# Binding the exposed strands of Immunity protein 53

The binder covers a largely hydrophobic stretch of strand and the neighboring loops on Immunity protein 53 of a polymorphic toxin system. All structures and outcomes here are predictions about the interface, untested by experiment.

Target sequence: MLTNKPLRGYWCECWTEDLSDGMQWPALRASFDAYSAPQADRWVAVTLRTISPALDPDASDQAWAWLYQGRITTRQALMRAEPCAVTVAQDQTRITWTIRPVLFLPLAHRQGPELPPCTQEFKPGTPHASD

Starting minibinder: ELEARAFVKDKDGKETEAPSFNVDPKDPSDIIRLIVDIKDITEIIIKIYDKDGKLIDEEYQTFKIN

In silico complex, binder last:
Amino acid sequence: MLTNKPLRGYWCECWTEDLSDGMQWPALRASFDAYSAPQADRWVAVTLRTISPALDPDASDQAWAWLYQGRITTRQALMRAEPCAVTVAQDQTRITWTIRPVLFLPLAHRQGPELPPCTQEFKPGTPHASD
Amino acid sequence: ELEARAFVKDKDGKETEAPSFNVDPKDPSDIIRLIVDIKDITEIIIKIYDKDGKLIDEEYQTFKIN
């Protein structure tokens, strides 16, 4: 009997992009594996609050608008298994949190006692059609 | 890291390929994140390729719906 069952959850990532250079690719800064919609939006909220002291007033307003209202909309979309994104822009920098509904599957011969804090599964920021 | 491809089958026999991903053969705690919108999954086949694109491993998992 298999002890590994597929687990549905949310793959959360935080990306940064320098808008002043059109050749800049988004850079992955952090990731998190959530197993419920509340875990996913909480991770975004915590990481957003962590950077909030460094935000200028306009970016701070964007962050708090999501924390107070957008988070509810995000939670509802995630419960419908819809991908979500949260974006804050400051000067020539854009920070984007993405939350994607996924199926988690541990490999049978590669499963350890715990997951790495930041699993480096890198997806290039160059989509084939929307370059 | 190595390229991996996953193929997911539902209870009706419909097979869908998930977007490809990378795995680290040195990390025994590696986890796969499949971007699929399929209910009632009965089978997953994972194919792992080396840096030259050669298939070097194939893993298949079957799930029961009870």
């Amino acid at each position: 009997m298999l002890t590994n069952k597929p687990l549905r959850g949310y793959w959360c990532e935080c990306w940064t992009e320098d808008l002043s250079d059109g050749m800049q690719w988004p850079a992955l800064r952090a990731s998190f594996d959530a197993y419920s919609a509340p875990q996913a939006d909480r991770w975004v909220a915590v990481t957003l609050r962590t950077i909030s002291p460094a935000l200028d007033p306009d970016a701070s307003d964007q962050a708090w608008a999501w924390l107070y209202q957008g988070r509810i909309t995000t939670r509802q979309a995630l419960m419908r298994a819809e991908p979500c994104a949260v974006t804050v822009a400051q000067d020539q920098t854009r920070i984007t949190w993405t939350i994607r509904p996924v199926l988690f599957l541990p490999l049978a011969h590669r499963q350890g006692p715990e997951l790495p804090p930041c699993t480096q599964e890198f997806k290039p920021g160059t989509p084939h059609a929307s370059d | 890291e190595l390229e991996a491809r996953a193929f997911v089958k539902d209870k009706d026999g419909k097979e869908t390929e998930a977007p490809s991903f990378n795995v680290d053969p040195k990390d025994p705690s590696d986890i796969i994140r499949l971007i699929v919108d399929i209910k009632d999954i009965t089978e997953i086949i994972i194919k792992i390729y080396d840096k030259d694109g050669k298939l070097i491993d194939e893993e298949y998992q079957t799930f029961k719906i009870n």

Each mutant is made from, and compared with, the template, meaning the best design so far. Substitutions are always in the binder, and target residues are marked as such.

## The paired strand and its flanks

Mutant 1 is p.Pro25Ala + p.Ile35Trp + p.Thr62Val. Ile35 rests against target Trp11, Pro25 grazes target Arg110, and Thr62 has no lasting contact. The rank is about unchanged, so the template stays. In a shifted pose, Trp35 lies on target Arg100 instead, and Gln61 gains hydrogen bonds while Ile38 loses one. These exchanges may cancel out.

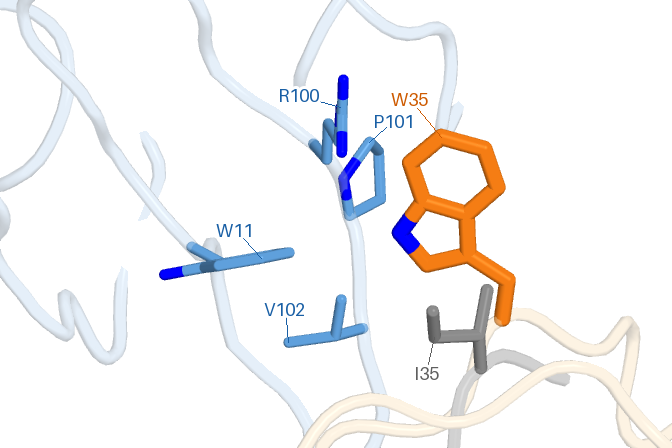
p.Ile35Trp, with the old side chain in gray, the new in orange, and target Trp11, Arg100 and Val102 in blue. These views use one predicted model apiece and draw its polar contacts as dashes; the text goes by what most predictions agree on, which may be fewer bonds.

Mutant 2 carries p.Asp24Ser + p.Asp27Phe + p.Ile44Lys. Both aspartates brush target Arg110, and Ile44 sits against target Leu105. It ranks lower, with no reliable pose. A charged lysine beside that leucine is a plausible cause.

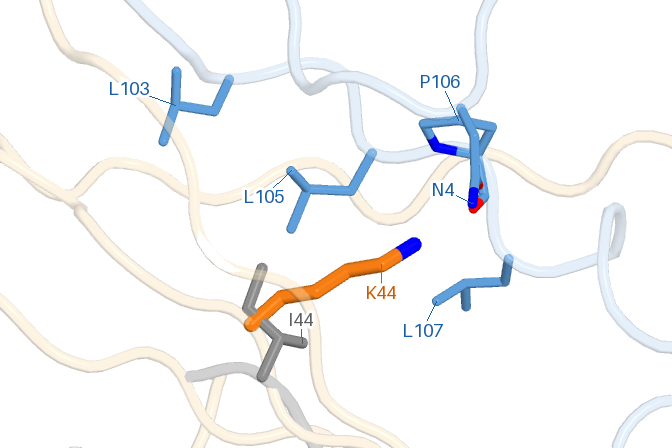
p.Ile44Lys near target Leu103, Leu105 and Leu107.

Mutant 3 combines p.Val23Leu + p.Asp27Tyr + p.Arg33Gln. Val23 and Asp27 make only glancing contacts, whereas binder Arg33 lies against target Trp11 and Phe104 and forms a salt bridge with target Asp33. The calculation disfavors it and leaves its placement uncertain. Neutral glutamine cannot preserve the charge pair, which may be why.

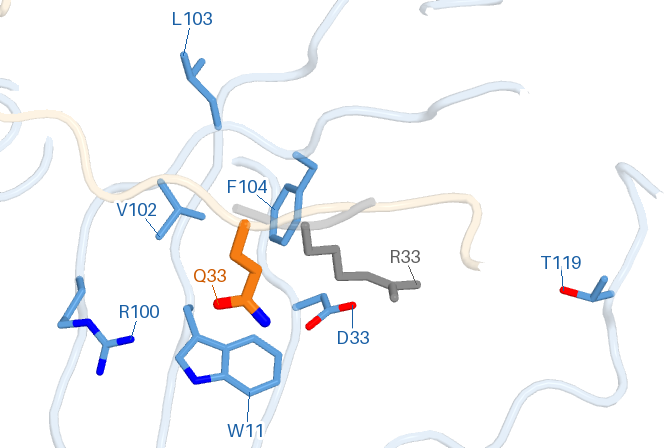
p.Arg33Gln with target Trp11, Asp33 and Phe104.

In mutant 4, p.Glu1Thr + p.Val23Tyr + p.Ile46Asp, the old Glu1 has no steady partner, Val23 skims target Leu107 and Arg110, and Ile46 skims target Leu105 and Leu107. The set is expected to hurt. No dependable pose emerges; aspartate may be costly near the leucines, or tyrosine too bulky.

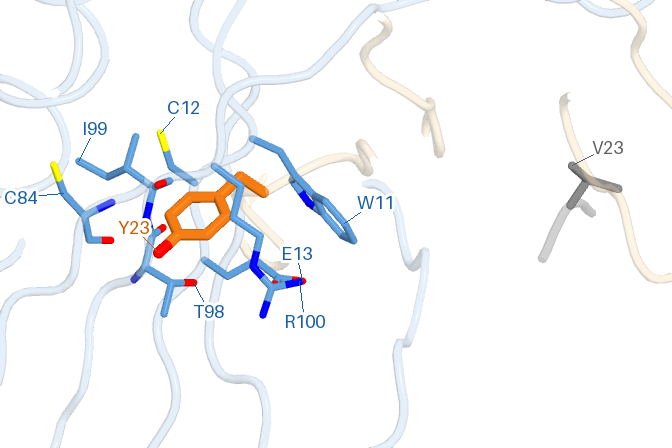
p.Val23Tyr with target Trp11, Glu13 and Arg100.

Mutant 5, p.Glu1Lys + p.Arg33Lys + p.Leu34Asp, changes the free terminus, the salt-bridging arginine and Leu34, which meets target Leu103 through both side-chain contact and backbone hydrogen bonding. The modelled interface deteriorates and its geometry becomes uncertain. Lys33 keeps the positive charge, so suspicion falls more on the aspartate in a nonpolar site.

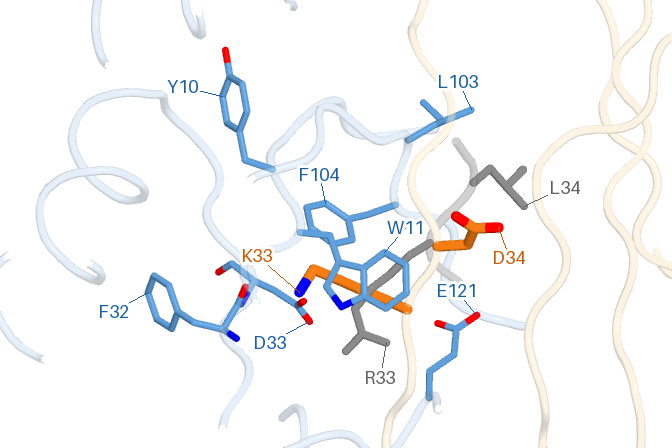
p.Arg33Lys + p.Leu34Asp with target Trp11, Asp33, Leu103 and Phe104.

Mutant 6 is p.Val23Ala + p.Glu59Ser + p.Phe63Tyr. Val23 and Glu59 lightly touch the loop around target Leu107, and Phe63 leans on target Lys5 and Pro6. It ranks about level and is not kept. The pose moves, with Tyr63 contacting target Pro6 and Leu105 and hydrogen bonding to the backbone of target Pro106. The loss of Ile38's bond to target Arg8 may offset this.

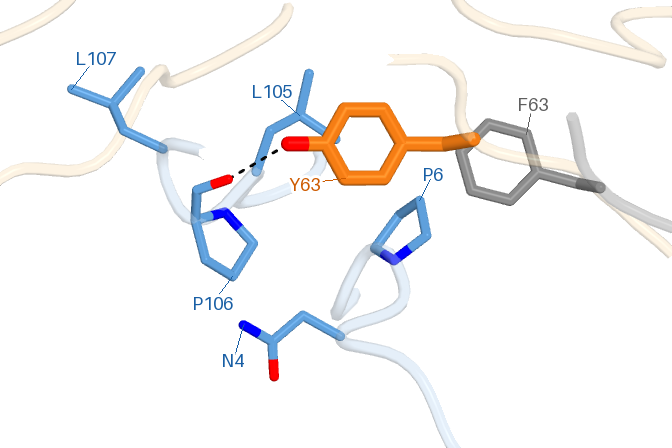
p.Phe63Tyr with target Pro6, Leu105 and Pro106.

Mutant 7 brings p.Phe21Leu + p.Ile32Arg + p.Leu34Ile. Phe21 has no stable contact and Leu34 pairs with target Leu103. Ile32 pairs its backbone with target Leu105 and nestles against target Leu105 and Leu107. A weaker binder is expected, and no convincing pose is found. Arginine probably suits those leucines poorly.

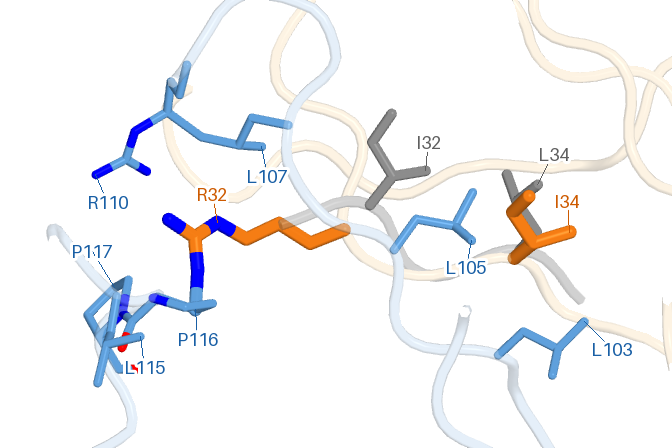
p.Ile32Arg + p.Leu34Ile along target Leu103, Leu105 and Leu107.

Mutant 8 is p.Glu1Lys + p.Ile41Met + p.Thr62Met. Of the old residues, only Ile41 has a steady contact, with target Leu103. The mutant ranks lower and cannot be placed reliably. Flexible methionine may fit less well than branched isoleucine, though its effect is not isolated.

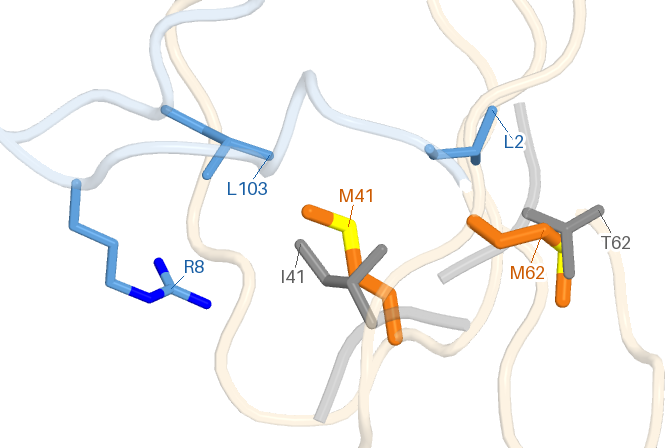
p.Ile41Met + p.Thr62Met with target Leu2, Arg8 and Leu103.

## Around target Trp11 and the rim

Mutant 9 carries p.Ser20Val + p.Ile35Phe + p.Val36Ile. Ser20 has no regular partner, Ile35 contacts target Trp11, and Val36 contacts target Leu103. It is favored by the calculation and becomes the template. In the adjusted pose, Phe35 spans target Trp11, Arg100 and Val102, while Phe21 and Val23 also reach that tryptophan. Val20 and Ile36 make no lasting contact, so the new aromatic ring is the likeliest contributor, though it is not tested alone.

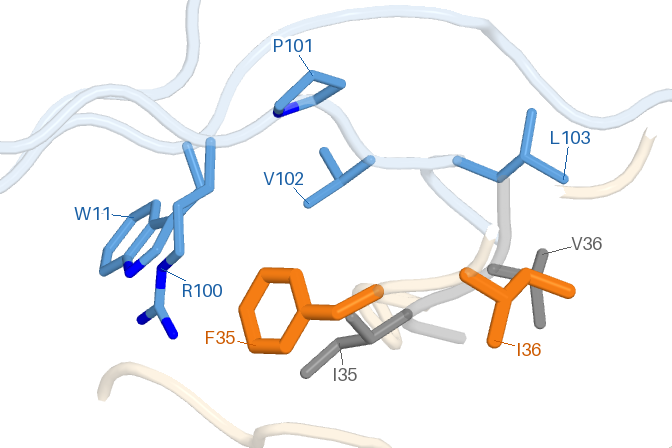
p.Ile35Phe + p.Val36Ile with target Trp11, Arg100, Val102 and Leu103.

Mutant 10, p.Val23Ile + p.Ile31Thr, alters residues lying on target Trp11 and Phe104, respectively. The modelled interface deteriorates sharply, leaving no trustworthy pose. Polar threonine may cover the phenylalanine poorly, and extra bulk at position 23 could add crowding.

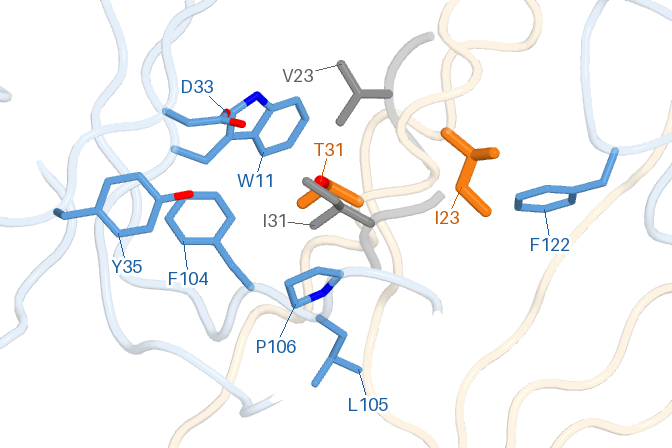
p.Val23Ile + p.Ile31Thr with target Trp11 and Phe104.

Mutant 11, p.Glu1Leu + p.Ile48Met + p.Asn66Asp, replaces residues without persistent target contacts. The calculation is roughly indifferent, and the template stands. The pose shifts and some packing is lost elsewhere. Of the new side chains, only Leu1 even grazes the target, at Phe122, which may explain the lack of effect.

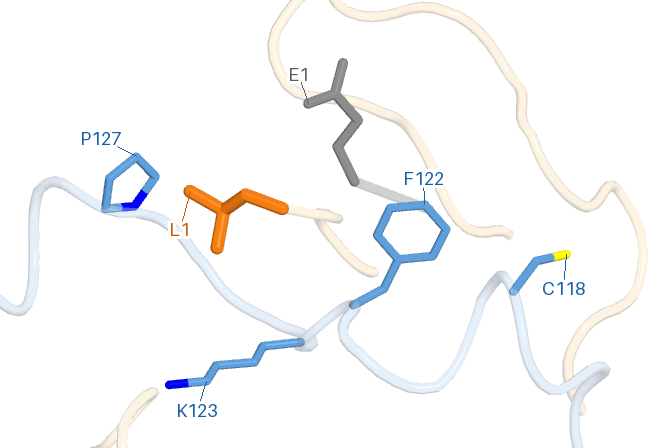
p.Glu1Leu near target Cys118 and Phe122.

Mutant 12 is p.Leu34Ala + p.Ile38Met + p.Gln61Tyr. Leu34 now touches target Leu103 and Leu105, and Ile38 has no steady partner. Gln61 lies along target Leu107 and hydrogen bonds to target Asn4 and the backbone of target Pro106 and Ala108. The mutant ranks far lower, its pose unresolved. Alanine probably sacrifices packing, and tyrosine is unlikely to reproduce the amide's bonds.

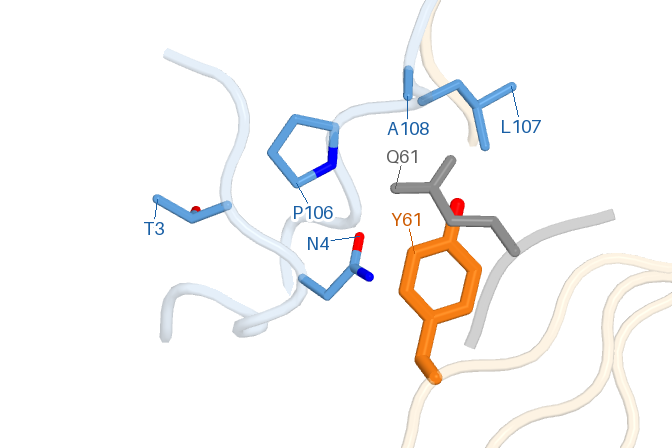
p.Gln61Tyr with target Asn4, Pro106 and Ala108.

Mutant 13 is p.Phe21Ile + p.Asp27Glu. Phe21 rests on target Trp11, while Asp27 makes no lasting contact. The pair is expected to help and is carried forward. Ile21 still meets the tryptophan, Glu27 remains unengaged, and a pose shift brings Tyr60 onto target Phe122 as the Leu34 side chain leaves target Leu103. The smaller isoleucine may let the binder settle differently, but the contacts offer no clear explanation.

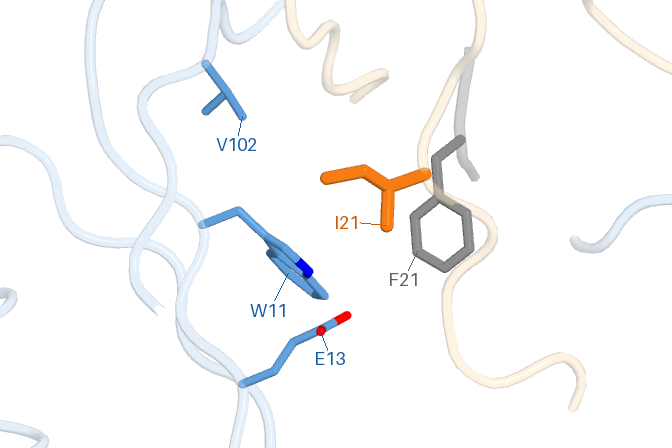
p.Phe21Ile with target Trp11, Glu13 and Val102.

## Around target Leu105 and the adjoining loop

Mutant 14 combines p.Asp24Ser + p.Lys26Tyr + p.Ile44Leu. Among these positions only Ile44 steadily engages the target, at Leu105. A much weaker binder is expected, with no credible pose. Leucine's different branching may fit badly, but the loop could also be responsible, since p.Asp24Ser appears in disfavored mutant 2 as well.

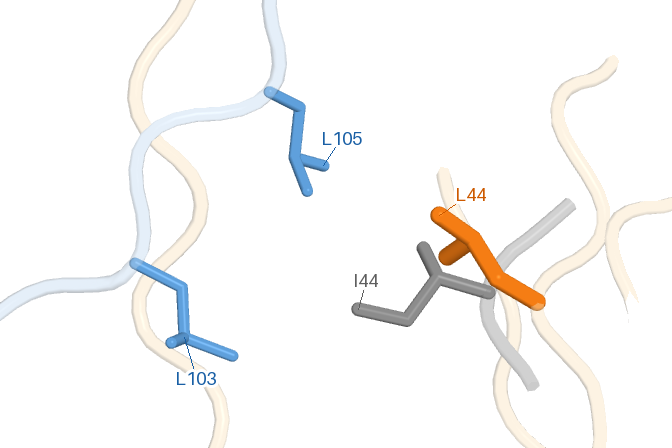
p.Ile44Leu beside target Leu103 and Leu105.

Mutant 15 is p.Leu34Thr + p.Gln61Phe + p.Thr62Tyr. Leu34 pairs with target Leu103 and touches target Leu105, Gln61 bonds to the backbone of target Pro106 and Ala108, and Thr62 brushes target Asn4. The calculation strongly disfavors it and settles on no clear pose. Phenylalanine cannot make glutamine's side-chain hydrogen bonds and threonine adds polarity among the leucines, so either may contribute.

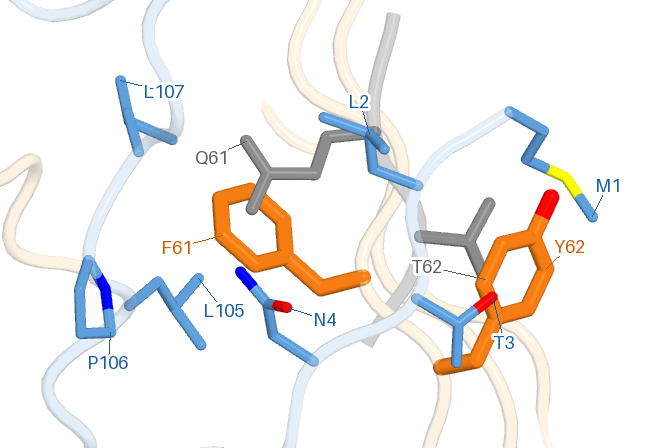
p.Gln61Phe + p.Thr62Tyr with target Asn4, Pro106 and Leu107.

Mutant 16 carries p.Leu34Val + p.Ile38Ser + p.Ile44Ala. Leu34 and Ile44 press on target Leu105, and Ile38 now lies against target Leu103. It ranks far higher and becomes the template. Val34 keeps the backbone pairing, Val34 and Ala44 both still reach target Leu105, and Ser38 skims target Arg8 and Ala81.

The binder repositions, so that its Leu2 and Glu3 meet target Pro116 and Thr119, and Ala4 forms a backbone hydrogen bond with target Pro117. Meanwhile, Ile48 and Tyr60 leave target Phe122. Smaller side chains plausibly permit this new seating, although no single substitution can be credited.

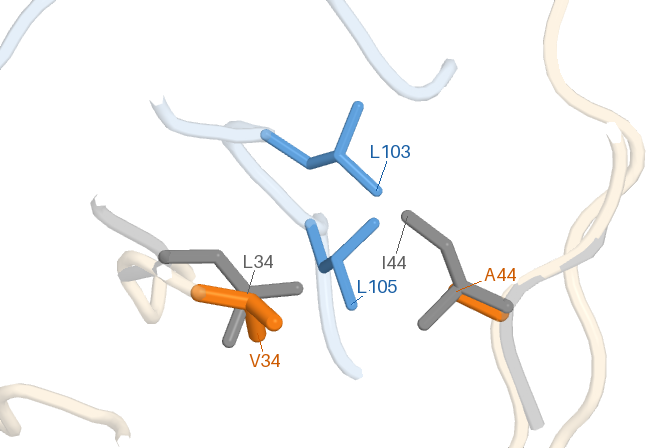
p.Leu34Val + p.Ile44Ala with target Leu103 and Leu105.

## The whole interface

Mutant 16, which inherits the substitutions of mutants 9 and 13, is the best design overall. Its predicted interface is confident, and it is expected to be a much stronger binder than the starting design.

Final sequence: ELEARAFVKDKDGKETEAPVINVDPKEPSDIIRVFIDSKDITEAIIKIYDKDGKLIDEEYQTFKIN

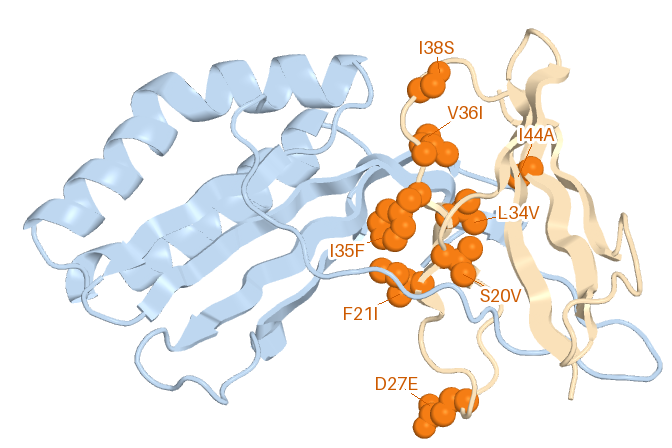
The final complex, with the target pale blue, the binder pale orange, and side chains that differ from the start as orange spheres.

The predictions favor a binder strand whose backbone pairs with target Pro101, Leu103, Leu105 and Leu107 through positions 36, 34, 32 and 30. Along it, they favor hydrophobic residues at 31 and 32, arginine at 33 for target Asp33, a compact nonpolar residue such as valine at 34, and phenylalanine at 35, which shares target Trp11 with Ile21. On the flanks, the preferred model has a small side chain at 44, glutamine at 61 bonding to the target backbone, and an aromatic ring at 63. Binder positions 2 to 4, 20 and 22 extend the interface over the target loop from Leu115 to Gln120.

Because substitutions come in groups, advice on any single position is an inference. The predictions argue against charges facing the target's leucines at binder positions 32, 34, 44 and 46, threonine at 31 or 34, side chains larger than valine at 23, and aromatic replacements for Gln61.